# Side-chain replacements in a minibinder against an SRPBCC family protein

A tryptophan on a strand was the most distinctive residue of this site, which also took in helices and loops. The target was an SRPBCC family protein from Pseudomonadota, and the binder was a 63-residue minibinder.

Target sequence: MSCDTAFIRVRRSADEVFAFMADPANMSLWSFGTWRTEIDSAGLVRGTSIKDGAETYVRVEAHPEQRLIDYHVGTTPGSLSARIFGRVTPEAVFGDGLGTGLALTVFRTAEMDDARWESLIAAHRVELDIVKSALETGHDHRNA

Starting binder sequence: SNKELKKEFIKLIKFILKYNGSDDVVKKAMKIHAKAFFKYHSDDDDDDDDELEDLMDLIDDFD

Computed backbone of the complex, before any changes:
């Protein structure tokens, strides 16, 4: 499997969900790879993984008209790749009253063995639950 | 510190379980990450093994 998409419904507007996902300052709220962050003046995120303390660099490239967010991810600032993206779909597309759709897609690269790949796609499912709870309740685990 | 990170992780899992409930796909994902998290922050203490087992039981039992 070279691609995975995790999906969740969020009872907030598409604009709210998109703004939350597109803001680099929110990544430490939901993203396991950037649980502690420093963000430079150009918007580059340097984060520390909750799982193993490893540094991860992320540049968030937002496309508001498409409600698409490209996450350029790498272990150094000079080696980022856009292998993760988010897509936000308004509730009206579904018509069922269950809220905005949020999809998070990742592409498997050749160096990822099965264990690393399974860990990565599982993380996205937990991360989306975090996003849902943060948006719908205002919960922020970074606050004591 | 690793002790603080473990507490934050457990607190987060408990909150998500209470808010979103017991989707089996999410529970499985939580267990995968709990195992990885405790392995990388382990100090080879029997208490760490007990803490992980307690968290795994919490995830399985929540409904």
């Amino acid at each position: 499997m070279s691609c995975d998409t995790a999906f969740i419904r969020v009872r907030r507007s598409a604009d709210e969900v998109f703004a939350f996902m597109a803001d680099p300052a929110n990544m430490s709220l939901w993203s396991f790879g950037t649980w502690r962050t420093e963000i430079d003046s150009a918007g580059l995120v340097r984060g520390t993984s909750i799982k193993d303390g490893a540094e991860t660099y992320v540049r968030v490239e937002a496309h508001p008209e498409q409600r698409l967010i490209d996450y350029h991810v790498g272990t150094t600032p000079g080696s980022l790749s856009a292998r993760i993206f988010g897509r936000v779909t308004p509730e009206a597309v579904f018509g069922d009253g269950l809220g905005t759709g949020l999809a998070l897609t990742v592409f498997r690269t050749a160096e990822m063995d099965d264990a690393r790949w399974e860990s990565l796609i599982a993380a996205h499912r937990v991360e989306l639950d975090i996003v849902k709870s943060a948006l719908e309740t205002g919960h922020d685990h970074r606050n004591a | 510190s690793n002790k603080e990170l473990k507490k934050e992780f457990i607190k987060l899992i408990k909150f998500i379980l209470k808010y979103n409930g017991s989707d089996d796909v999410v529970k499985k994902a939580m267990k995968i990450h709990a195992k990885a998290f405790f392995k990388y922050h382990s100090d080879d203490d029997d208490d760490d093994d007990d803490e992980l087992e307690d968290l795994m039981d919490l995830i399985d039992d929540f409904d």

All structures and outcomes here were computed predictions, untested by experiment. Each trial made replacements in the template, meaning the best binder up to that point.

## Trial 1: F to Y at position 9

Predicted binding was much stronger, and this variant became the template. The starting design had no reliable placement, whereas Y9, on binder helix 1, rested against target F32 and I50. An aromatic ring suits such greasy partners, but these contacts did not explain why adding a hydroxyl helped.

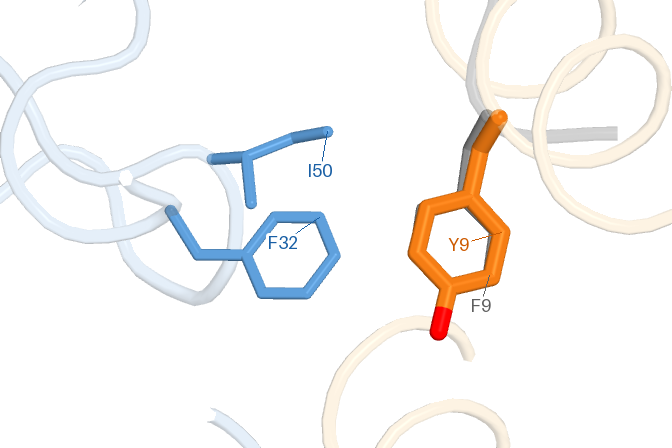
F to Y at position 9, with the old side chain gray, the new one orange, and target F32 and I50 blue. These views use one predicted model apiece and draw its polar contacts as dashes; the text goes by what most predictions agree on, which may be fewer bonds.

## Trial 2: K to Q at position 11, Y to F at 19, A to I at 29, F to P at 37

Predicted affinity was far lower, and the binder could not be placed reliably. Binder Y19 had hydrogen-bonded to target E136, which phenylalanine's side chain cannot do, and proline may have distorted helix 2 beside target I50. No single replacement could be blamed.

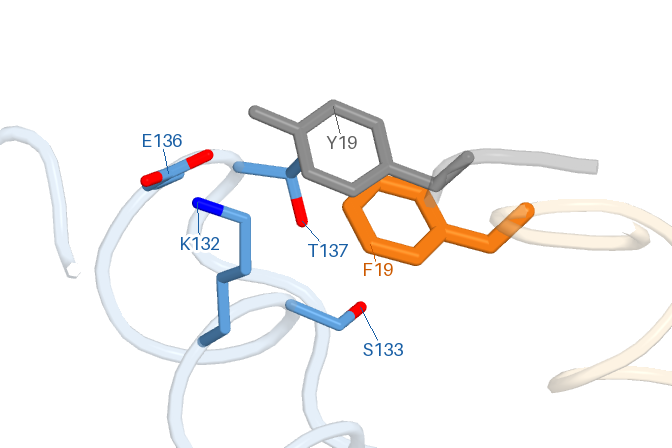
Y to F at position 19, with target S133, E136 and T137.

## Trial 3: A to L at position 29

A large predicted loss followed. A29, on binder helix 2, had nestled against target A122 and R125. With leucine the binding arrangement became uncertain, suggesting little room for bulk against that target helix.

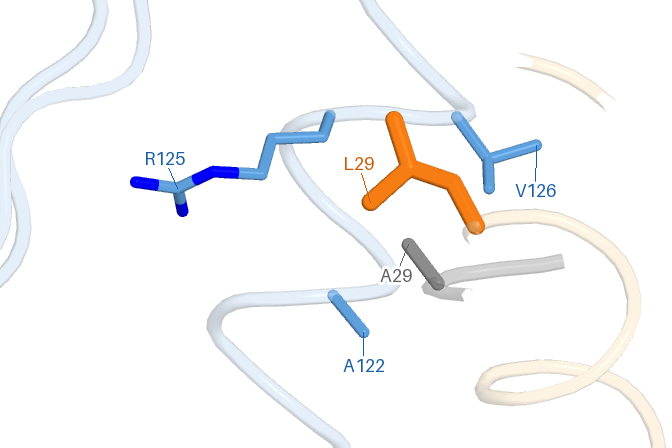
A to L at position 29, with target A122, R125 and V126.

## Trial 4: L to A at position 12

Predicted binding was much weaker. From helix 1, binder L12 had reached target W35, I130 and H141, while alanine kept no consistent contact. A new contact between binder F15 and target T137 apparently could not replace that nonpolar packing.

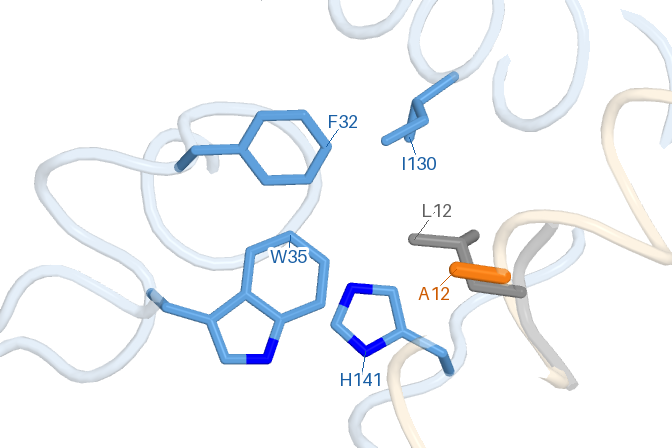
L to A at position 12, with target W35, I130 and H141.

## Trial 5: Y to I at position 19, I to V at 32, F to L at 37, Y to F at 40

Predicted affinity fell sharply, leaving no dependable complex. Binder Y19 and Y40 had hydrogen-bonded to target E136 and the D52 backbone, respectively, and both hydroxyls were removed. The side chains facing target A122 and I50 also shrank, so the cause remained unresolved.

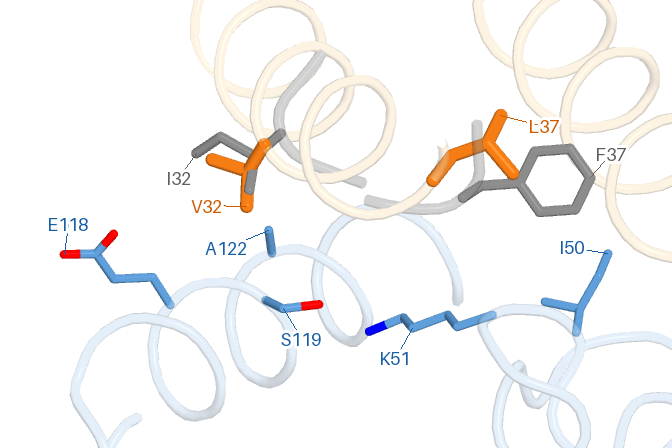
I to V at position 32 and F to L at 37, with target I50, E118 and A122.

## Trial 6: Y to V at position 9

This replacement brought a large predicted loss. The binder's placement became uncertain, perhaps because valine, which is short and less suited to helices, could not span target F32 and I50 as the ring had.

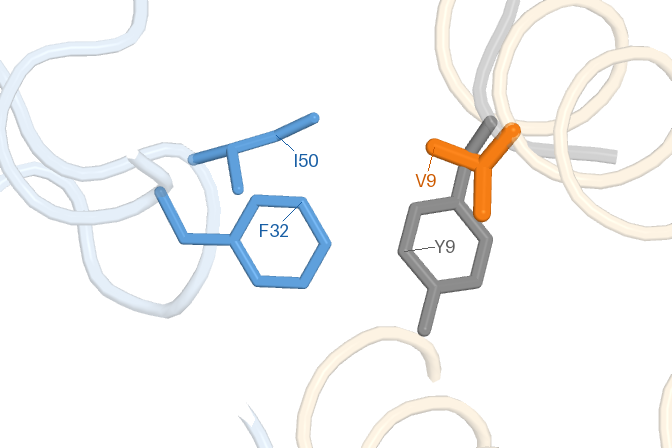
Y to V at position 9, with target F32 and I50.

## Trial 7: M to L at position 30

Predicted affinity was much lower. Both side chains met target V126 from helix 2, and the variant added contacts elsewhere, including a salt bridge from binder D23 to target R125. The contacts did not explain the loss.

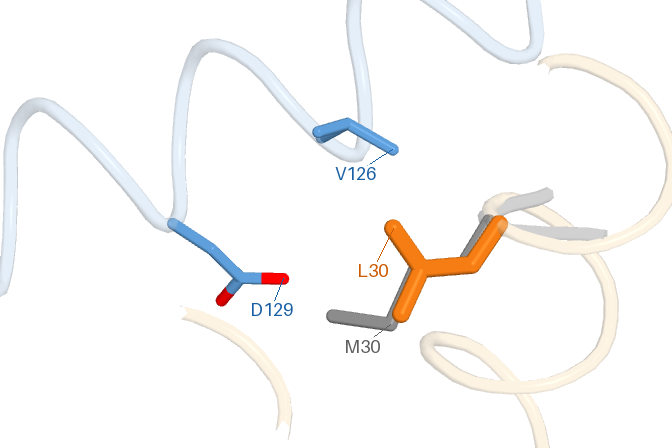
M to L at position 30, with target V126 and D129.

## Trial 8: F to R at position 15, N to L at 20, V to A at 26, F to E at 37

Predicted binding weakened greatly, and no trustworthy arrangement emerged. Charges replaced binder F15, against target S133 and H139, and binder F37, against target I50. Leucine also lacked the amide with which binder N20 could hydrogen-bond to target D129. Any of the replacements might have contributed.

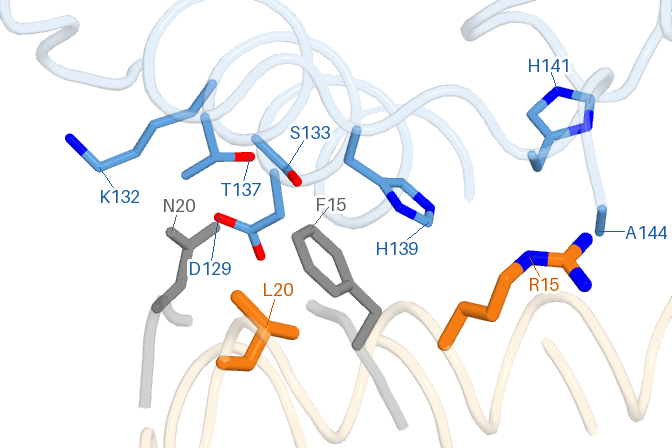
F to R at position 15 and N to L at 20, with target D129, S133 and H139.

## Trial 9: H to Y at position 41

Predicted affinity was lower. On helix 2, tyrosine preserved histidine's hydrogen bond to the target I50 backbone and added packing against target I50 and K51. The extra contact left the decline unexplained.

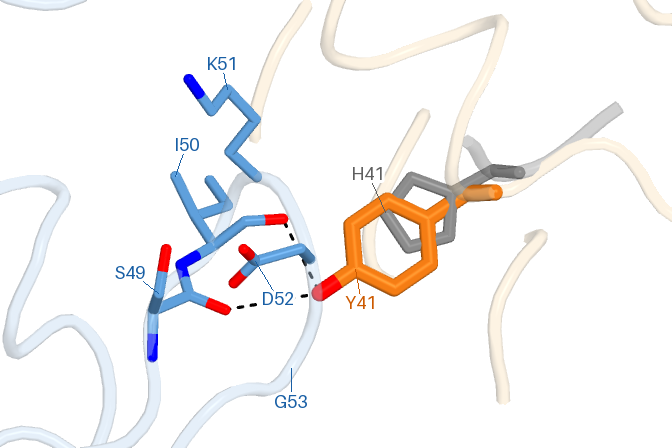
H to Y at position 41, with target I50 and K51.

## Trial 10: Y to F at position 9, N to L at 20, H to I at 33, Y to F at 40

The predicted loss was large, with the binder's position unresolved. Binder H33 had lain against target F32 and A123, where branched isoleucine may have fitted poorly. The polar groups facing target D129 and D52 also disappeared, and these effects could not be separated.

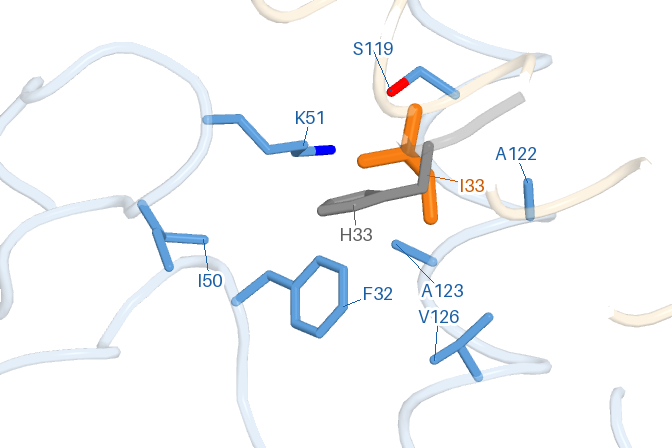
H to I at position 33, with target F32 and A123.

## Trial 11: L to F at position 12, S to K at 22, H to G at 33, F to I at 37

Predicted binding was far weaker, without a reliable complex. S22, in the binder's loop, had hydrogen-bonded to target D129, and lysine may have been too long to substitute despite its complementary charge. Crowding near target W35 or a helix loosened by glycine was also plausible.

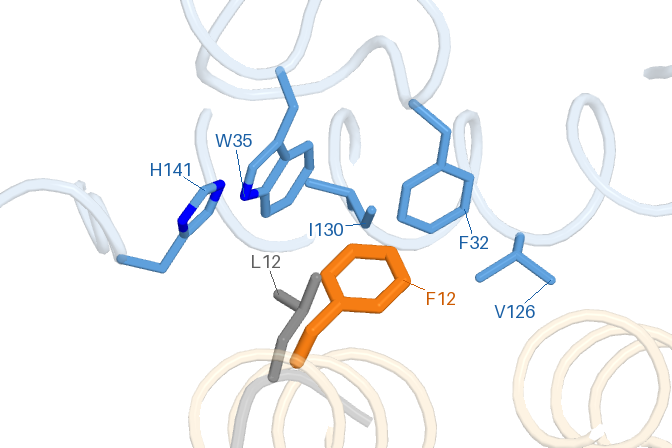
L to F at position 12, overlaid on the template's pose, with target W35, I130 and H141.

## Trial 12: E to G at position 8

Predicted affinity dropped steeply. Binder E8 had only grazed target W35, and glycine made no lasting contact. So small a contact hardly explained the result, though glycine may have destabilized helix 1.

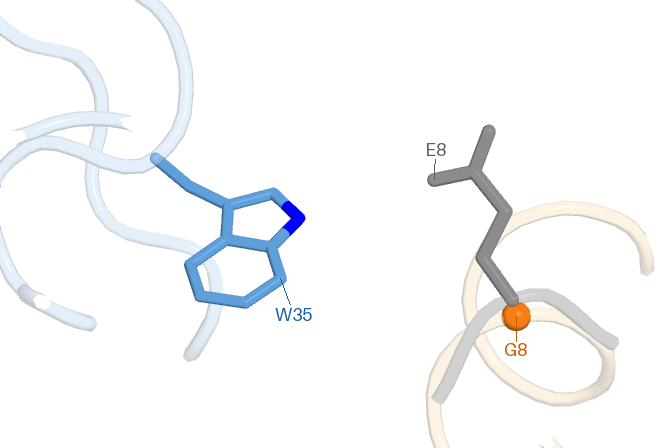
E to G at position 8, with target W35.

## Trial 13: Y to L at position 9, F to R at 15, Y to I at 19, F to N at 37

The combination gave a large predicted loss and no credible placement. It removed rings that had covered target F32 and I50 and the stretch from target S133 to H139. Losing those broad surfaces probably mattered, though the trial isolated none.

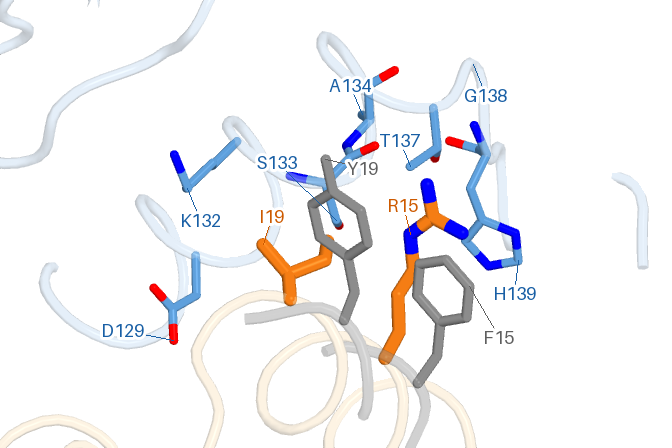
F to R at position 15 and Y to I at 19, overlaid on the template's pose, with target S133, T137 and H139.

## Trial 14: Y to Q at position 19

Much weaker binding was predicted, and the complex became uncertain. Binder Y19 had lain along target S133, E136 and T137 while hydrogen-bonding to E136. Glutamine can also form hydrogen bonds, so the ring's shape and reach probably counted.

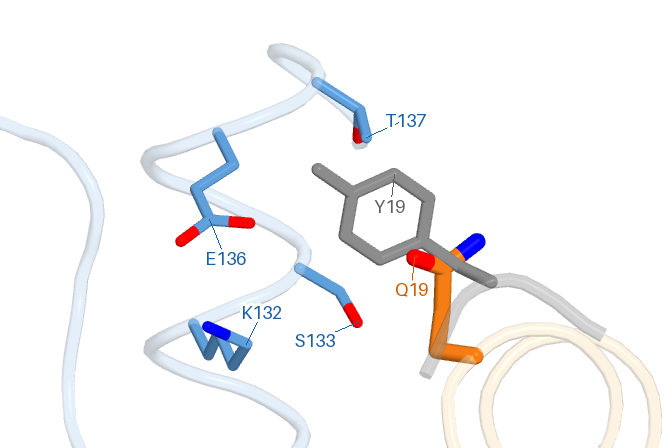
Y to Q at position 19, with target S133, E136 and T137.

## Trial 15: Y to F at position 9, I to V at 16, F to V at 37, Y to F at 40

Predicted affinity was higher, and all four replacements entered the template. Binder F9 met target W35 as well as F32 and I50, while binder V16 kept isoleucine's partners, target D129 and I130. Binder V37 touched target K51 in addition to I50. Binder F40 gave up the hydrogen bond to the target D52 backbone but extended its packing to target G53.

Elsewhere, binder E8 gained a hydrogen bond to target H141, and binder N20 lost one to the target D129 side chain. The smaller residues may have let the helices settle differently, but none earned individual credit. The hydroxyl at position 9 was evidently dispensable in this setting.

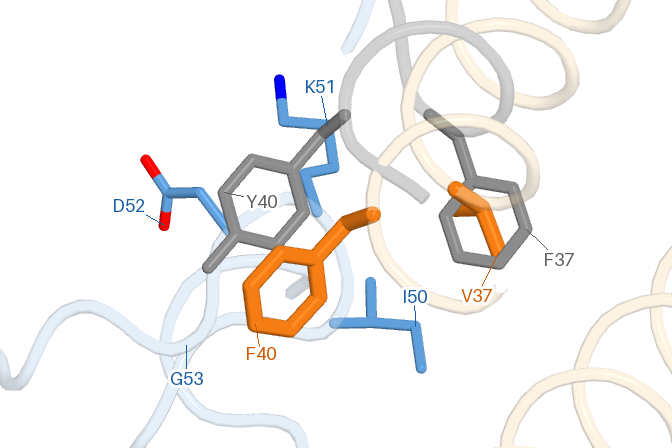
Y to F at position 40 and F to V at 37, with target I50, K51, D52 and G53.

## Trial 16: E to F at position 8, F to Y at 15, Y to N at 19, A to M at 29

Predicted binding was far weaker, and the binder lost its defined placement. Binder E8 had hydrogen-bonded to target W35 and H141 and formed a salt bridge with target R36, none of which phenylalanine could reproduce. Losing the ring at position 19 or adding bulk at 15 and 29 may also have hurt.

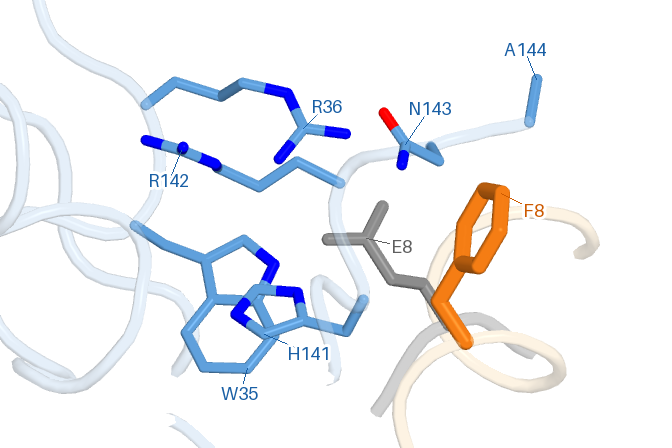
E to F at position 8, overlaid on the template's pose, with target W35, R36 and H141.

## Trial 17: A to M at position 29

Alone, this replacement lowered predicted affinity. Methionine still met target A122, but binder H33 lost its packing and hydrogen bond with target S119, and binder E8 its hydrogen bond to target W35. The longer side chain may have nudged the binder outward.

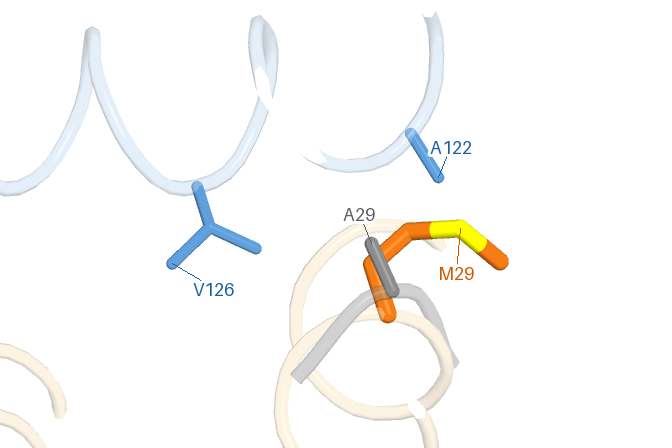
A to M at position 29, with target A122 and V126.

## Trial 18: L to A at position 12

The result was a predicted loss, milder than on the earlier template. Alanine still touched target W35 and H141 but no longer reached I130, and binder E8 lost its hold on target H141. Leucine's length again appeared useful.

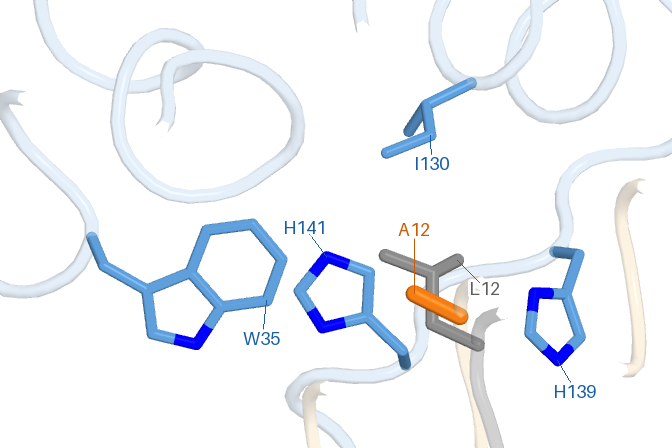
L to A at position 12, with target W35, I130 and H141.

## The final design: I to V at position 16, F to V at 37, Y to F at 40

The best design came from trial 15, with a confidently modelled interface and much stronger predicted binding than the start. Position 9 had returned to its original phenylalanine.

Final binder sequence: SNKELKKEFIKLIKFVLKYNGSDDVVKKAMKIHAKAVFKFHSDDDDDDDDELEDLMDLIDDFD

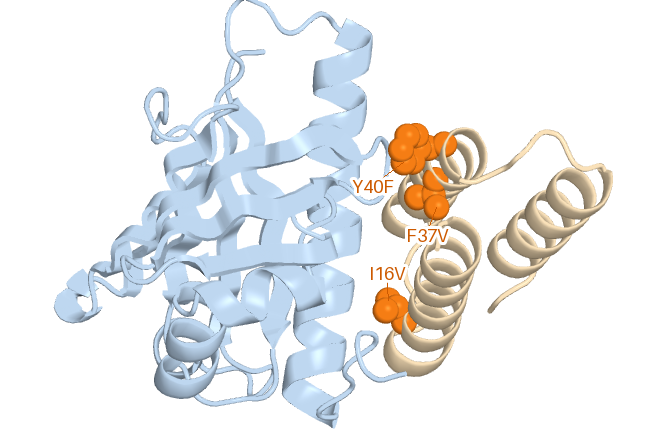
The final complex, with the target pale blue, the binder pale orange, and side chains differing from the start as orange spheres.

## What this target wants from a binder

On binder helix 1, the predictions favored an aromatic ring at position 9 against target F32 and I50, with tyrosine or phenylalanine serving according to the surrounding sequence. They also favored glutamate at 8 near target W35, R36 and H141, leucine at 12 reaching target I130, and tyrosine at 19 beside target E136. On helix 2, they preferred alanine at 29 against target A122, methionine at 30 against target V126, and histidine at 41 by the target I50 backbone.

Other preferences rested only on combined replacements. These were binder F15 and V16 for nonpolar packing, N20 and S22 for hydrogen bonds to target D129, binder H33 for bonds to target K51, S119 and A123, and nonpolar binder V37 and F40 along the target loop from I50 to G53.

The predictions argued against glycine at binder position 8, valine at 9, alanine at 12, glutamine at 19 and added bulk at 29. Leucine at 30 and tyrosine at 41 also lowered predicted affinity despite adding contacts, so extra contact alone was a poor guide.